Interviewer: The target is an ABM domain-containing protein, possibly just one domain of it: MYMVIRKYTRVRSVADAARRAKSGIGQILRQSPGFRSYYVLDGGDGVGVAVMIFEDRESASAANAKVLEFVQASLHDLDLGDPEIIAGEILVNIERDASSGMRCP

The site is mainly a helical face with neighbouring strands, and we start from this antibody Fv: VH: QVQLVQSGGEVKKPGASVKVSCKASGYNFTTGAMSWVRQAPGQGLEWMGWIDNKSGSTKYAQKVQGRVSMTIDTHTSTANMELRSLRSDDTAVYYCAKELRDKLGGGSLYTVLVWGQGTTVTVSS VL: DVVMTQSPLSLPVTLGQPASISCRSSQSLVNSDGDTGLSWFQQRPGQSPRRLIYKLSIQSSGVPDRFSGSGSGTDFTLKISRVEAEDVGVYYCMQTLQLPRTFGGGTKVEIK

A model of the two together, with the target as the first chain:
Amino acid sequence: MYMVIRKYTRVRSVADAARRAKSGIGQILRQSPGFRSYYVLDGGDGVGVAVMIFEDRESASAANAKVLEFVQASLHDLDLGDPEIIAGEILVNIERDASSGMRCP
Amino acid sequence: QVQLVQSGGEVKKPGASVKVSCKASGYNFTTGAMSWVRQAPGQGLEWMGWIDNKSGSTKYAQKVQGRVSMTIDTHTSTANMELRSLRSDDTAVYYCAKELRDKLGGGSLYTVLVWGQGTTVTVSS
Amino acid sequence: DVVMTQSPLSLPVTLGQPASISCRSSQSLVNSDGDTGLSWFQQRPGQSPRRLIYKLSIQSSGVPDRFSGSGSGTDFTLKISRVEAEDVGVYYCMQTLQLPRTFGGGTKVEIK
């Protein structure tokens, strides 16, 4: 699995950016082969962070290109600067163990 | 929408200069790069050079090196290309083309997003 | 400089039939991340170029599904699965791996 993190600073309204990302970027990602998960968080003090998870690097690369185009064309009025981007293979993925919880009907 | 709108066509005499402007709308102008490409009548596309929108760093094609200047004005979202000492074989349609920097991981790659409508420059005596 | 060699120079096509355009680079267009800096553009008569495909195989928004790009580090193909009348024009490949940017010589597509 492959993760892409995009960090923006000096965002005027992280809530507004997240709302517009949900409708626009969400649609792109749902149509993207190998897409797994998308999160947008408010880091405080004008910091917004987007996290995307894919099955592999190739899927991430194709989706990142589409997201970049959308941001440039459809989100330009938000005046988002260049994000800091961190991307790589997920080396550790620990999820809640299904056998450890009370999963009884 | 990202749009590139170029200045109008021009007729010039040999030895003159021409300045072609390319105004961008619908994106943050401080990202990526701008390429300039020309096309002589009935010919293919010829890259002339580019300018990095953030740093202002330039690279020019060998054929026009020394005669061309490319600049960026971030306040007006305008790229300019000036070609000096015009010759008849500079007759062409001149395009600006916006490049995005597609960065993932440690490497990067530029891709062309959109072209301007073109500016016809005719050099005749 | 990276030399881009495009073939054929002229491609007469029959409506409804497939068409292929070939492009070859003098060196690999794959960057250190494994991404390929190869794009395809369509230039209809009297118009500016329009991007069809970028990063080897990614289709631009609004481009019909009948256009597809494929290839390997030095050999590339643009395919039109079923040619339509609006596909008439000149097609160019372009590399953006390094400076200077370079184009193929173009392929003129016309209806027989």
């Amino acid at each position: 699995m492959y993760m892409v993190i995009r960090k923006y600073t000096r965002v005027r309204s992280v809530a507004d950016a997240a709302r517009r990302a949900k409708s626009g970027i969400g649609q792109i990602l749902r149509q993207s082969p190998g897409f797994r998960s998308y999160y947008v968080l408010d880091g405080g003090d004008g910091v917004g962070v987007a996290v995307m998870i894919f099955e592999d690097r190739e899927s991430a690369s194709a989706a990142n290109a589409k997201v970049l185009e959308f941001v440039q064309a459809s989100l330009h009025d938000l005046d988002l600067g260049d994000p800091e981007i961190i991307a790589g293979e997920i080396l550790v993925n620990i999820e809640r163990d299904a056998s450890s919880g009370m999963r009884c009907p | 929408q990202v749009q590139l709108v170029q200045s109008g066509g021009e007729v010039k005499k040999p030895g003159a200069s021409v300045k072609v402007s390319c105004k961008a709308s619908g994106y943050n102008f401080t990202t990526g790069a701008m390429s300039w490409v020309r096309q002589a009548p009935g010919q293919g596309l010829e890259w002339m050079g580019w300018i990095d929108n953030k740093s202002g760093s330039t690279k020019y094609a060998q054929k026009v090196q020394g005669r061309v200047s490319m600049t960026i004005d971030t306040h007006t979202s305008t790229a300019n290309m000036e070609l000096r000492s015009l010759r008849s074989d500079d007759t062409a349609v001149y395009y600006c083309a916006k490049e995005l920097r597609d960065k993932l991981g440690g490497g990067s790659l530029y891709t062309v997003l959109v072209w301007g409508q073109g500016t016809t420059v005719t050099v005749s005596s | 400089d990276v030399v881009m060699t495009q073939s054929p120079l002229s491609l007469p096509v029959t409506l409804g039939q497939p068409a292929s355009i070939s492009c070859r680079s003098s060196q690999s267009l794959v960057n250190s991340d494994g991404d390929t800096g190869l794009s395809w553009f369509q230039q209809r008569p009297g118009q500016s170029p329009r991007r069809l495909i970028y990063k080897l195989s990614i289709q631009s928004s609004g481009v019909p599904d009948r256009f597809s790009g494929s290839g390997s580090g030095t050999d590339f193909t643009l395919k039109i699965s079923r040619v339509e009348a609006e596909d008439v024009g000149v097609y160019y490949c372009m590399q953006t791996l390094q400076l200077p940017r370079t184009f193929g010589g173009g392929t003129k597509v016309e209806i027989k």

How should we read the variants?

Designer: Structures and outcomes are all computed, with nothing made or measured. H: and L: mark the antibody's heavy and light chains, each numbered sequentially, and target residues have no prefix.

Interviewer: What does H:Thr111Phe do in CDR-H3?

Designer: It ranks better than the start and becomes the running best. Threonine has no stable contact, whereas phenylalanine lies against Ala65, Leu68 and Glu69. Covering that stretch of helix probably outweighs the contacts lost by L:Tyr54 and L:Gln59.

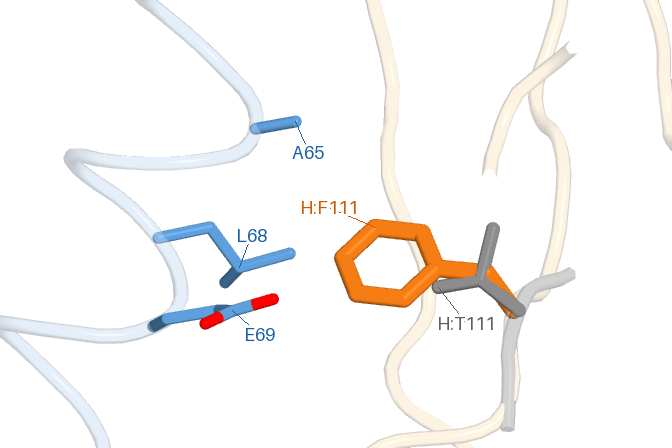
H:Thr111Phe, with the old side chain gray, the new one orange, and target residues Ala65, Leu68 and Glu69 blue. Here and below, any dashes link polar atoms that lie close in one sampled model; the text goes by what most predictions agree on, which may be fewer bonds.

Interviewer: What about H:Tyr27Arg, H:Leu100Ile, H:Asp102Gln and L:Asp33Lys together?

Designer: That variant ranks worse. H:Arg27 hydrogen-bonds to Asp77's backbone, H:Gln102 adds bonds to Ser61 and Ala65, and H:Ile100 keeps leucine's partners. However, H:Asn28 and H:Lys103 lose hydrogen bonds, and L:Lys33 puts a positive charge against Arg57. Repulsion may contribute, but no mutation is isolated.

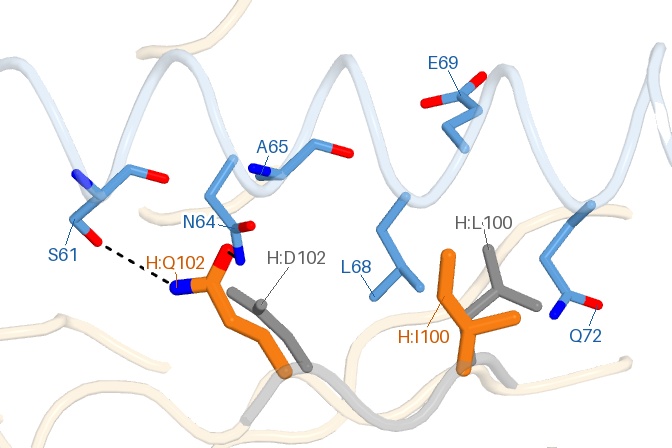
H:Asp102Gln and H:Leu100Ile with Ser61, Asn64, Ala65, Leu68, Glu69 and Gln72.

Interviewer: And L:Lys55Leu, in CDR-L2?

Designer: Predicted binding is reduced. Lysine hydrogen-bonds to Ser61's side chain and backbone. Leucine cannot, and only grazes Ala65, suggesting that this spot needs a donor.

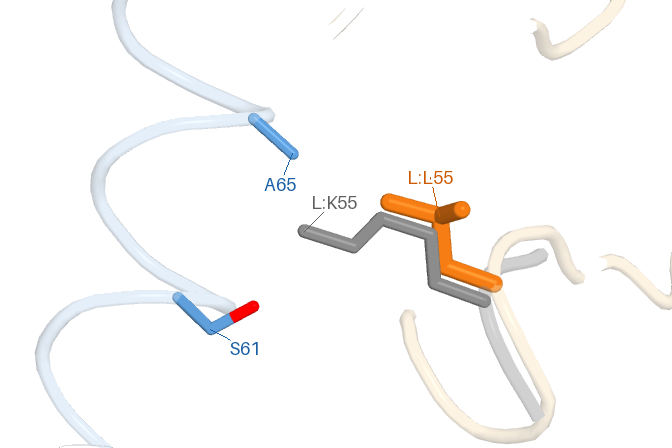
L:Lys55Leu beside Ser61 and Ala65.

Interviewer: How does H:Phe111Met fare?

Designer: It underperforms in silico, so phenylalanine stays. Methionine keeps Ala65 but loses Leu68 and Glu69. A broad ring seems to cover this surface better than a flexible chain or a small threonine.

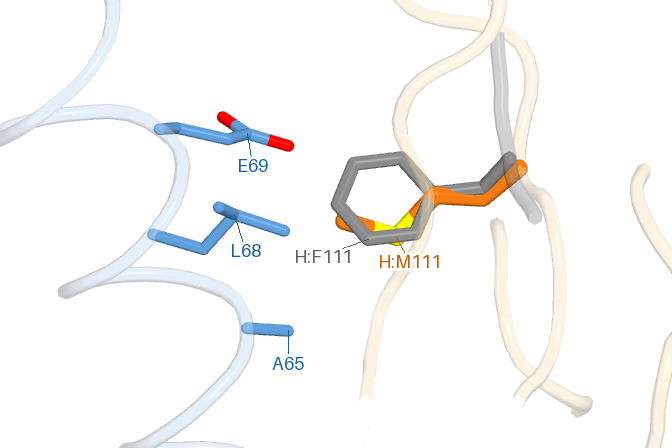
H:Phe111Met with Ala65, Leu68 and Glu69.

Interviewer: What happens with nearby H:Leu113Trp?

Designer: The modelled interaction gets stronger, and the mutation is kept. Leucine meets only Glu69, while tryptophan extends along the helix to Gln72 and Ala73. The added coverage apparently offsets hydrogen bonds lost by H:Asn28 and L:Tyr54.

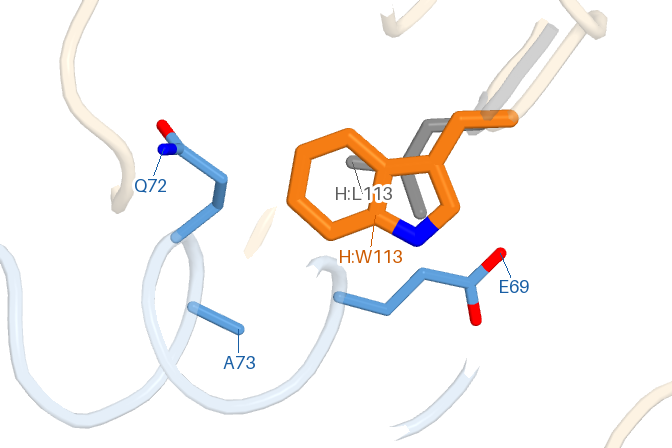
H:Leu113Trp with Glu69, Gln72 and Ala73.

Interviewer: And combining H:Tyr27Phe, H:Asp102Tyr, H:Ser108Tyr and L:Ile58Val?

Designer: Predicted binding is improved, and all four carry forward. In CDR-H3, H:Tyr102 retains aspartate's Asn64 hydrogen bond and Ala65 contact, adding bonds to Ser61 and packing against Asn64 and Leu68. A ring tipped with a hydroxyl suits such a mixed polar and nonpolar patch. H:Phe27 remains peripheral, H:Tyr108 finds no lasting partner, and L:Val58 still meets Ala62. H:Tyr102 has the clearest contact gains, but the credit belongs to the group.

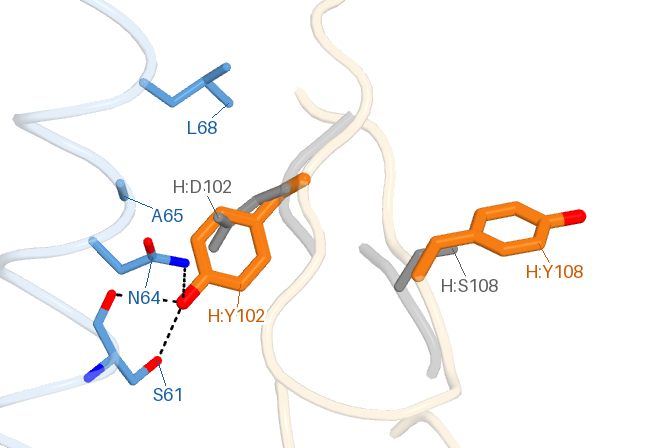
H:Asp102Tyr and H:Ser108Tyr, shown with Ser61, Asn64, Ala65 and Leu68.

Interviewer: What comes of H:Gly26Ser, H:Lys54Ala, H:Leu104Phe and L:Tyr54Lys?

Designer: They rank worse than the running best. H:Phe104 adds Tyr2 and Ala60 to leucine's contacts, and L:Lys54 trades Ala65 for a salt bridge with Glu69. H:Ser26 changes little, and H:Ala54 loses a faint touch on Asp82. These mostly look like gains, so the contacts don't explain the result.

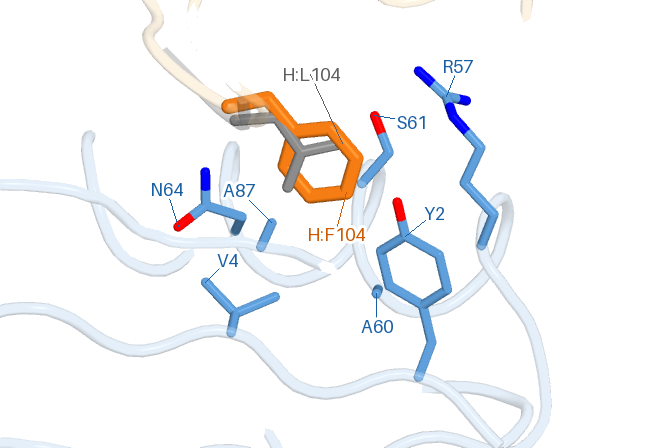
H:Leu104Phe among Tyr2, Val4, Arg57, Ala60, Ser61, Asn64 and Ala87.

Interviewer: What about H:Gly26Arg, in CDR-H1?

Designer: Predicted binding is essentially unchanged, and glycine stays. Either residue merely brushes Gln72, Ala73 and His76, so the long side chain seems to find little to hold.

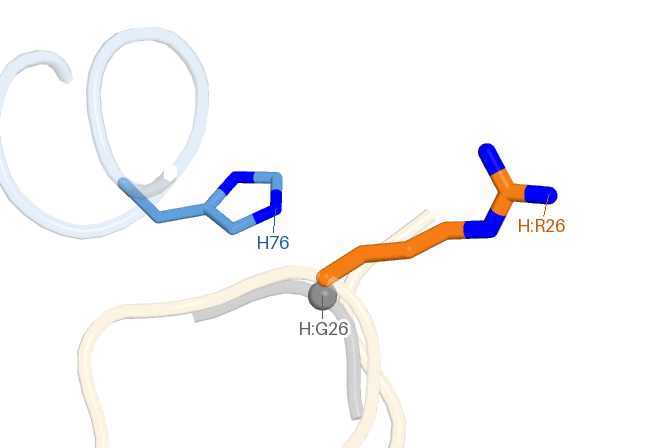
H:Gly26Arg near His76.

Interviewer: And H:Asn28Asp, H:Tyr102Trp, H:Leu104Tyr and L:Val58Asp together?

Designer: This variant ranks far worse. H:Trp102 loses tyrosine's hydrogen bonds to Ser61 and Asn64. H:Tyr104 bonds to Tyr2 but gives up Val4 and Asn64, and H:Lys103 loses its backbone bond to Asn64. H:Asp28 keeps its backbone bond, while L:Asp58 sets a charge against nonpolar Ala62. Losing the network around Asn64 is a plausible cause, despite a new salt bridge from H:Arg101 to Asp82, though the mutations' effects cannot be separated.

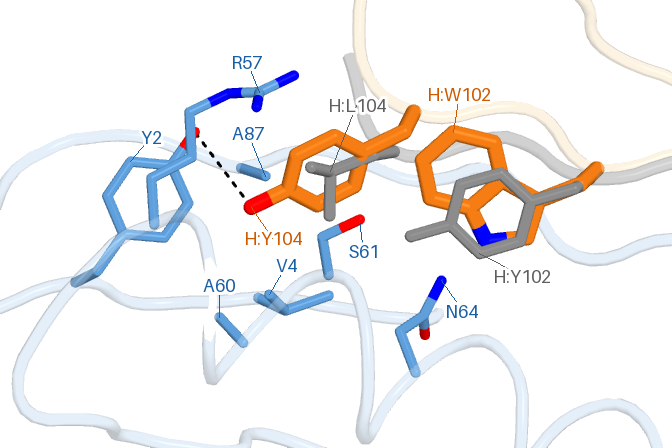
H:Leu104Tyr and H:Tyr102Trp with Tyr2, Val4, Arg57, Ser61, Asn64 and Ala87.

Interviewer: How does H:Leu100Phe do in CDR-H3?

Designer: The modelled interaction gets weaker. Leucine nestles against Leu68, Glu69 and Gln72, whereas phenylalanine only skims the helix. H:Phe111 also loses Glu69, so the new ring may crowd its neighbours.

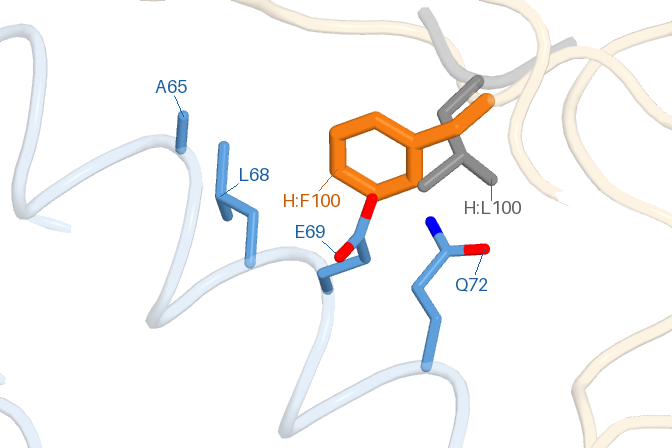
H:Leu100Phe with Ala65, Leu68, Glu69 and Gln72.

Interviewer: What about the framework mutation L:Tyr54Asn?

Designer: It ranks worse. Tyrosine rests on Ala65, while asparagine makes no consistent contact, probably because it is too short.

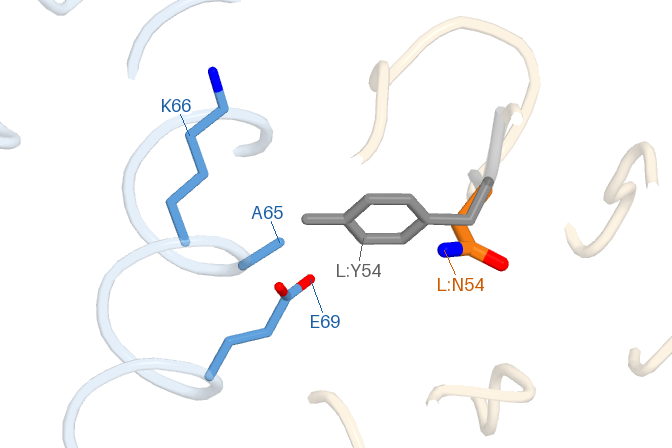
L:Tyr54Asn with Ala65, Lys66 and Glu69.

Interviewer: And H:Leu100Tyr?

Designer: In silico, it underperforms. Tyrosine keeps Glu69 but loses Leu68 and Gln72, and H:Phe111 again comes off Glu69. Both rings tried here appear to fit less well than leucine.

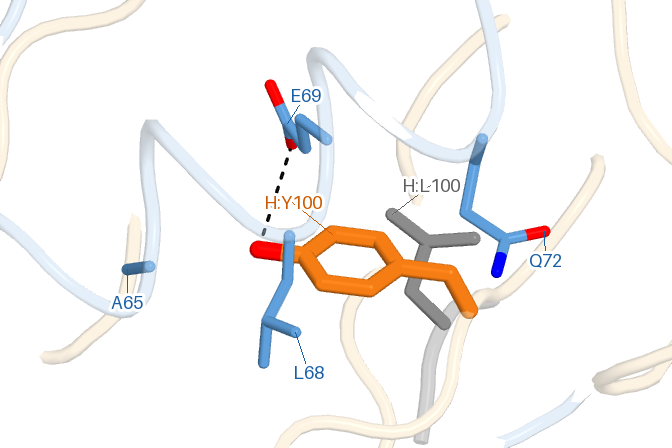
H:Leu100Tyr with Ala65, Leu68, Glu69 and Gln72.

Interviewer: What does L:Asp35Asn do in CDR-L1?

Designer: It reduces predicted binding. The Ser61 hydrogen bond survives, but the salt bridge to Arg57 goes, as does H:Leu104's contact with that arginine. Since the shape hardly changes, the negative charge is probably what matters.

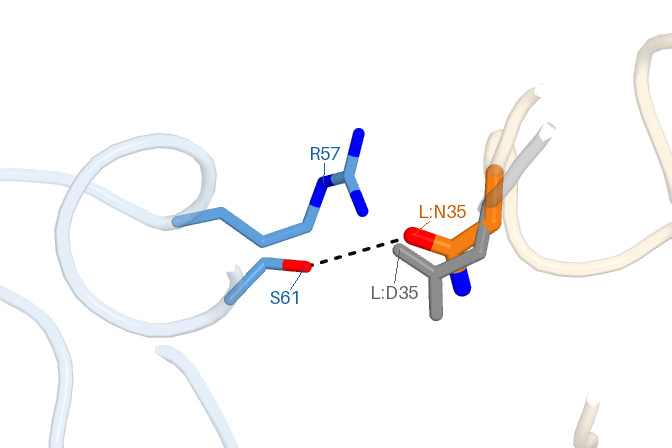
L:Asp35Asn beside Arg57 and Ser61.

Interviewer: How about H:Lys103Thr, in CDR-H3?

Designer: It ranks about the same and is not kept. The bond to Asn64 comes from the antibody's backbone and persists, while a new contact with Ile85 brings no evident benefit.

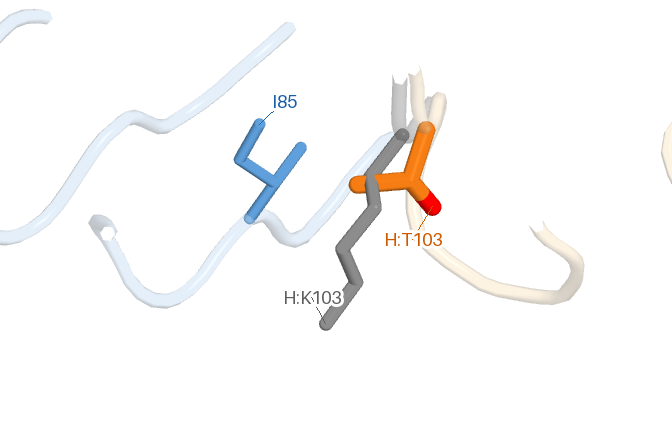
H:Lys103Thr near Ile85.

Interviewer: And H:Asn28Thr, in CDR-H1?

Designer: The modelled interaction holds about level, so asparagine stays. Both residues bond to Gln72 backbone to backbone, which likely explains the tolerance.

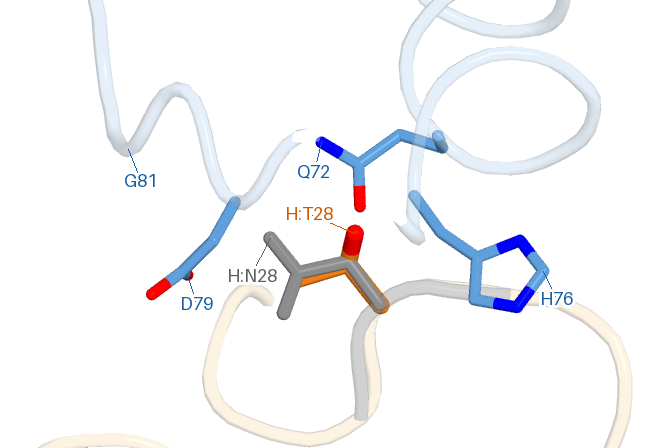
H:Asn28Thr with Gln72, His76, Asp79 and Gly81.

Interviewer: Which design is best overall?

Designer: The one carrying H:Thr111Phe, H:Leu113Trp, H:Tyr27Phe, H:Asp102Tyr, H:Ser108Tyr and L:Ile58Val. It ranks far better than the start, with a confidently predicted interface. Its sequence is: VH: QVQLVQSGGEVKKPGASVKVSCKASGFNFTTGAMSWVRQAPGQGLEWMGWIDNKSGSTKYAQKVQGRVSMTIDTHTSTANMELRSLRSDDTAVYYCAKELRYKLGGGYLYFVWVWGQGTTVTVSS VL: DVVMTQSPLSLPVTLGQPASISCRSSQSLVNSDGDTGLSWFQQRPGQSPRRLIYKLSVQSSGVPDRFSGSGSGTDFTLKISRVEAEDVGVYYCMQTLQLPRTFGGGTKVEIK

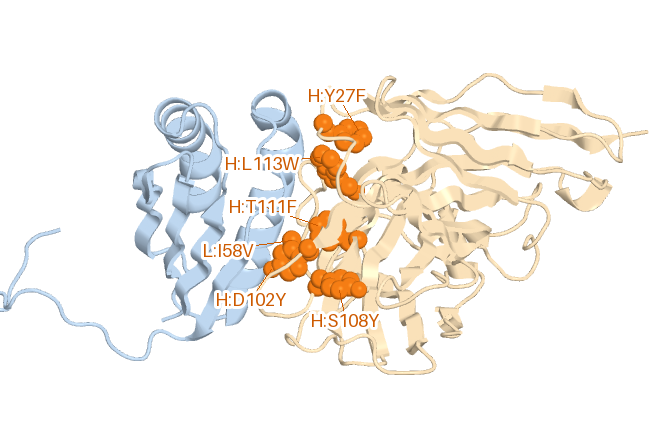
The whole complex, with the target pale blue, the antibody pale orange, and side chains that differ from the start as orange spheres.

Interviewer: So what does this target want from a binder?

Designer: The predictions favor a CDR-H3 that covers the helix from Ser61 to Ala73, with aromatic rings at H:111 and H:113 and leucine at H:100. Tyrosine at H:102, bonding to Ser61 and Asn64, and leucine at H:104, reaching the strands, also look favorable, although that evidence comes from combined mutations.

On the light chain, they favor a negative charge at L:35 facing Arg57, a hydrogen-bond donor at L:55 for Ser61, and tyrosine at L:54 against Ala65. The best design also retains L:Arg51's salt bridge to Glu69. H:26, H:28 and H:103 tolerate the single mutations tried.

The predictions argue against rings at H:100, removing the polar partners of Arg57 and Ser61, and probably disturbing the bonds around Asn64.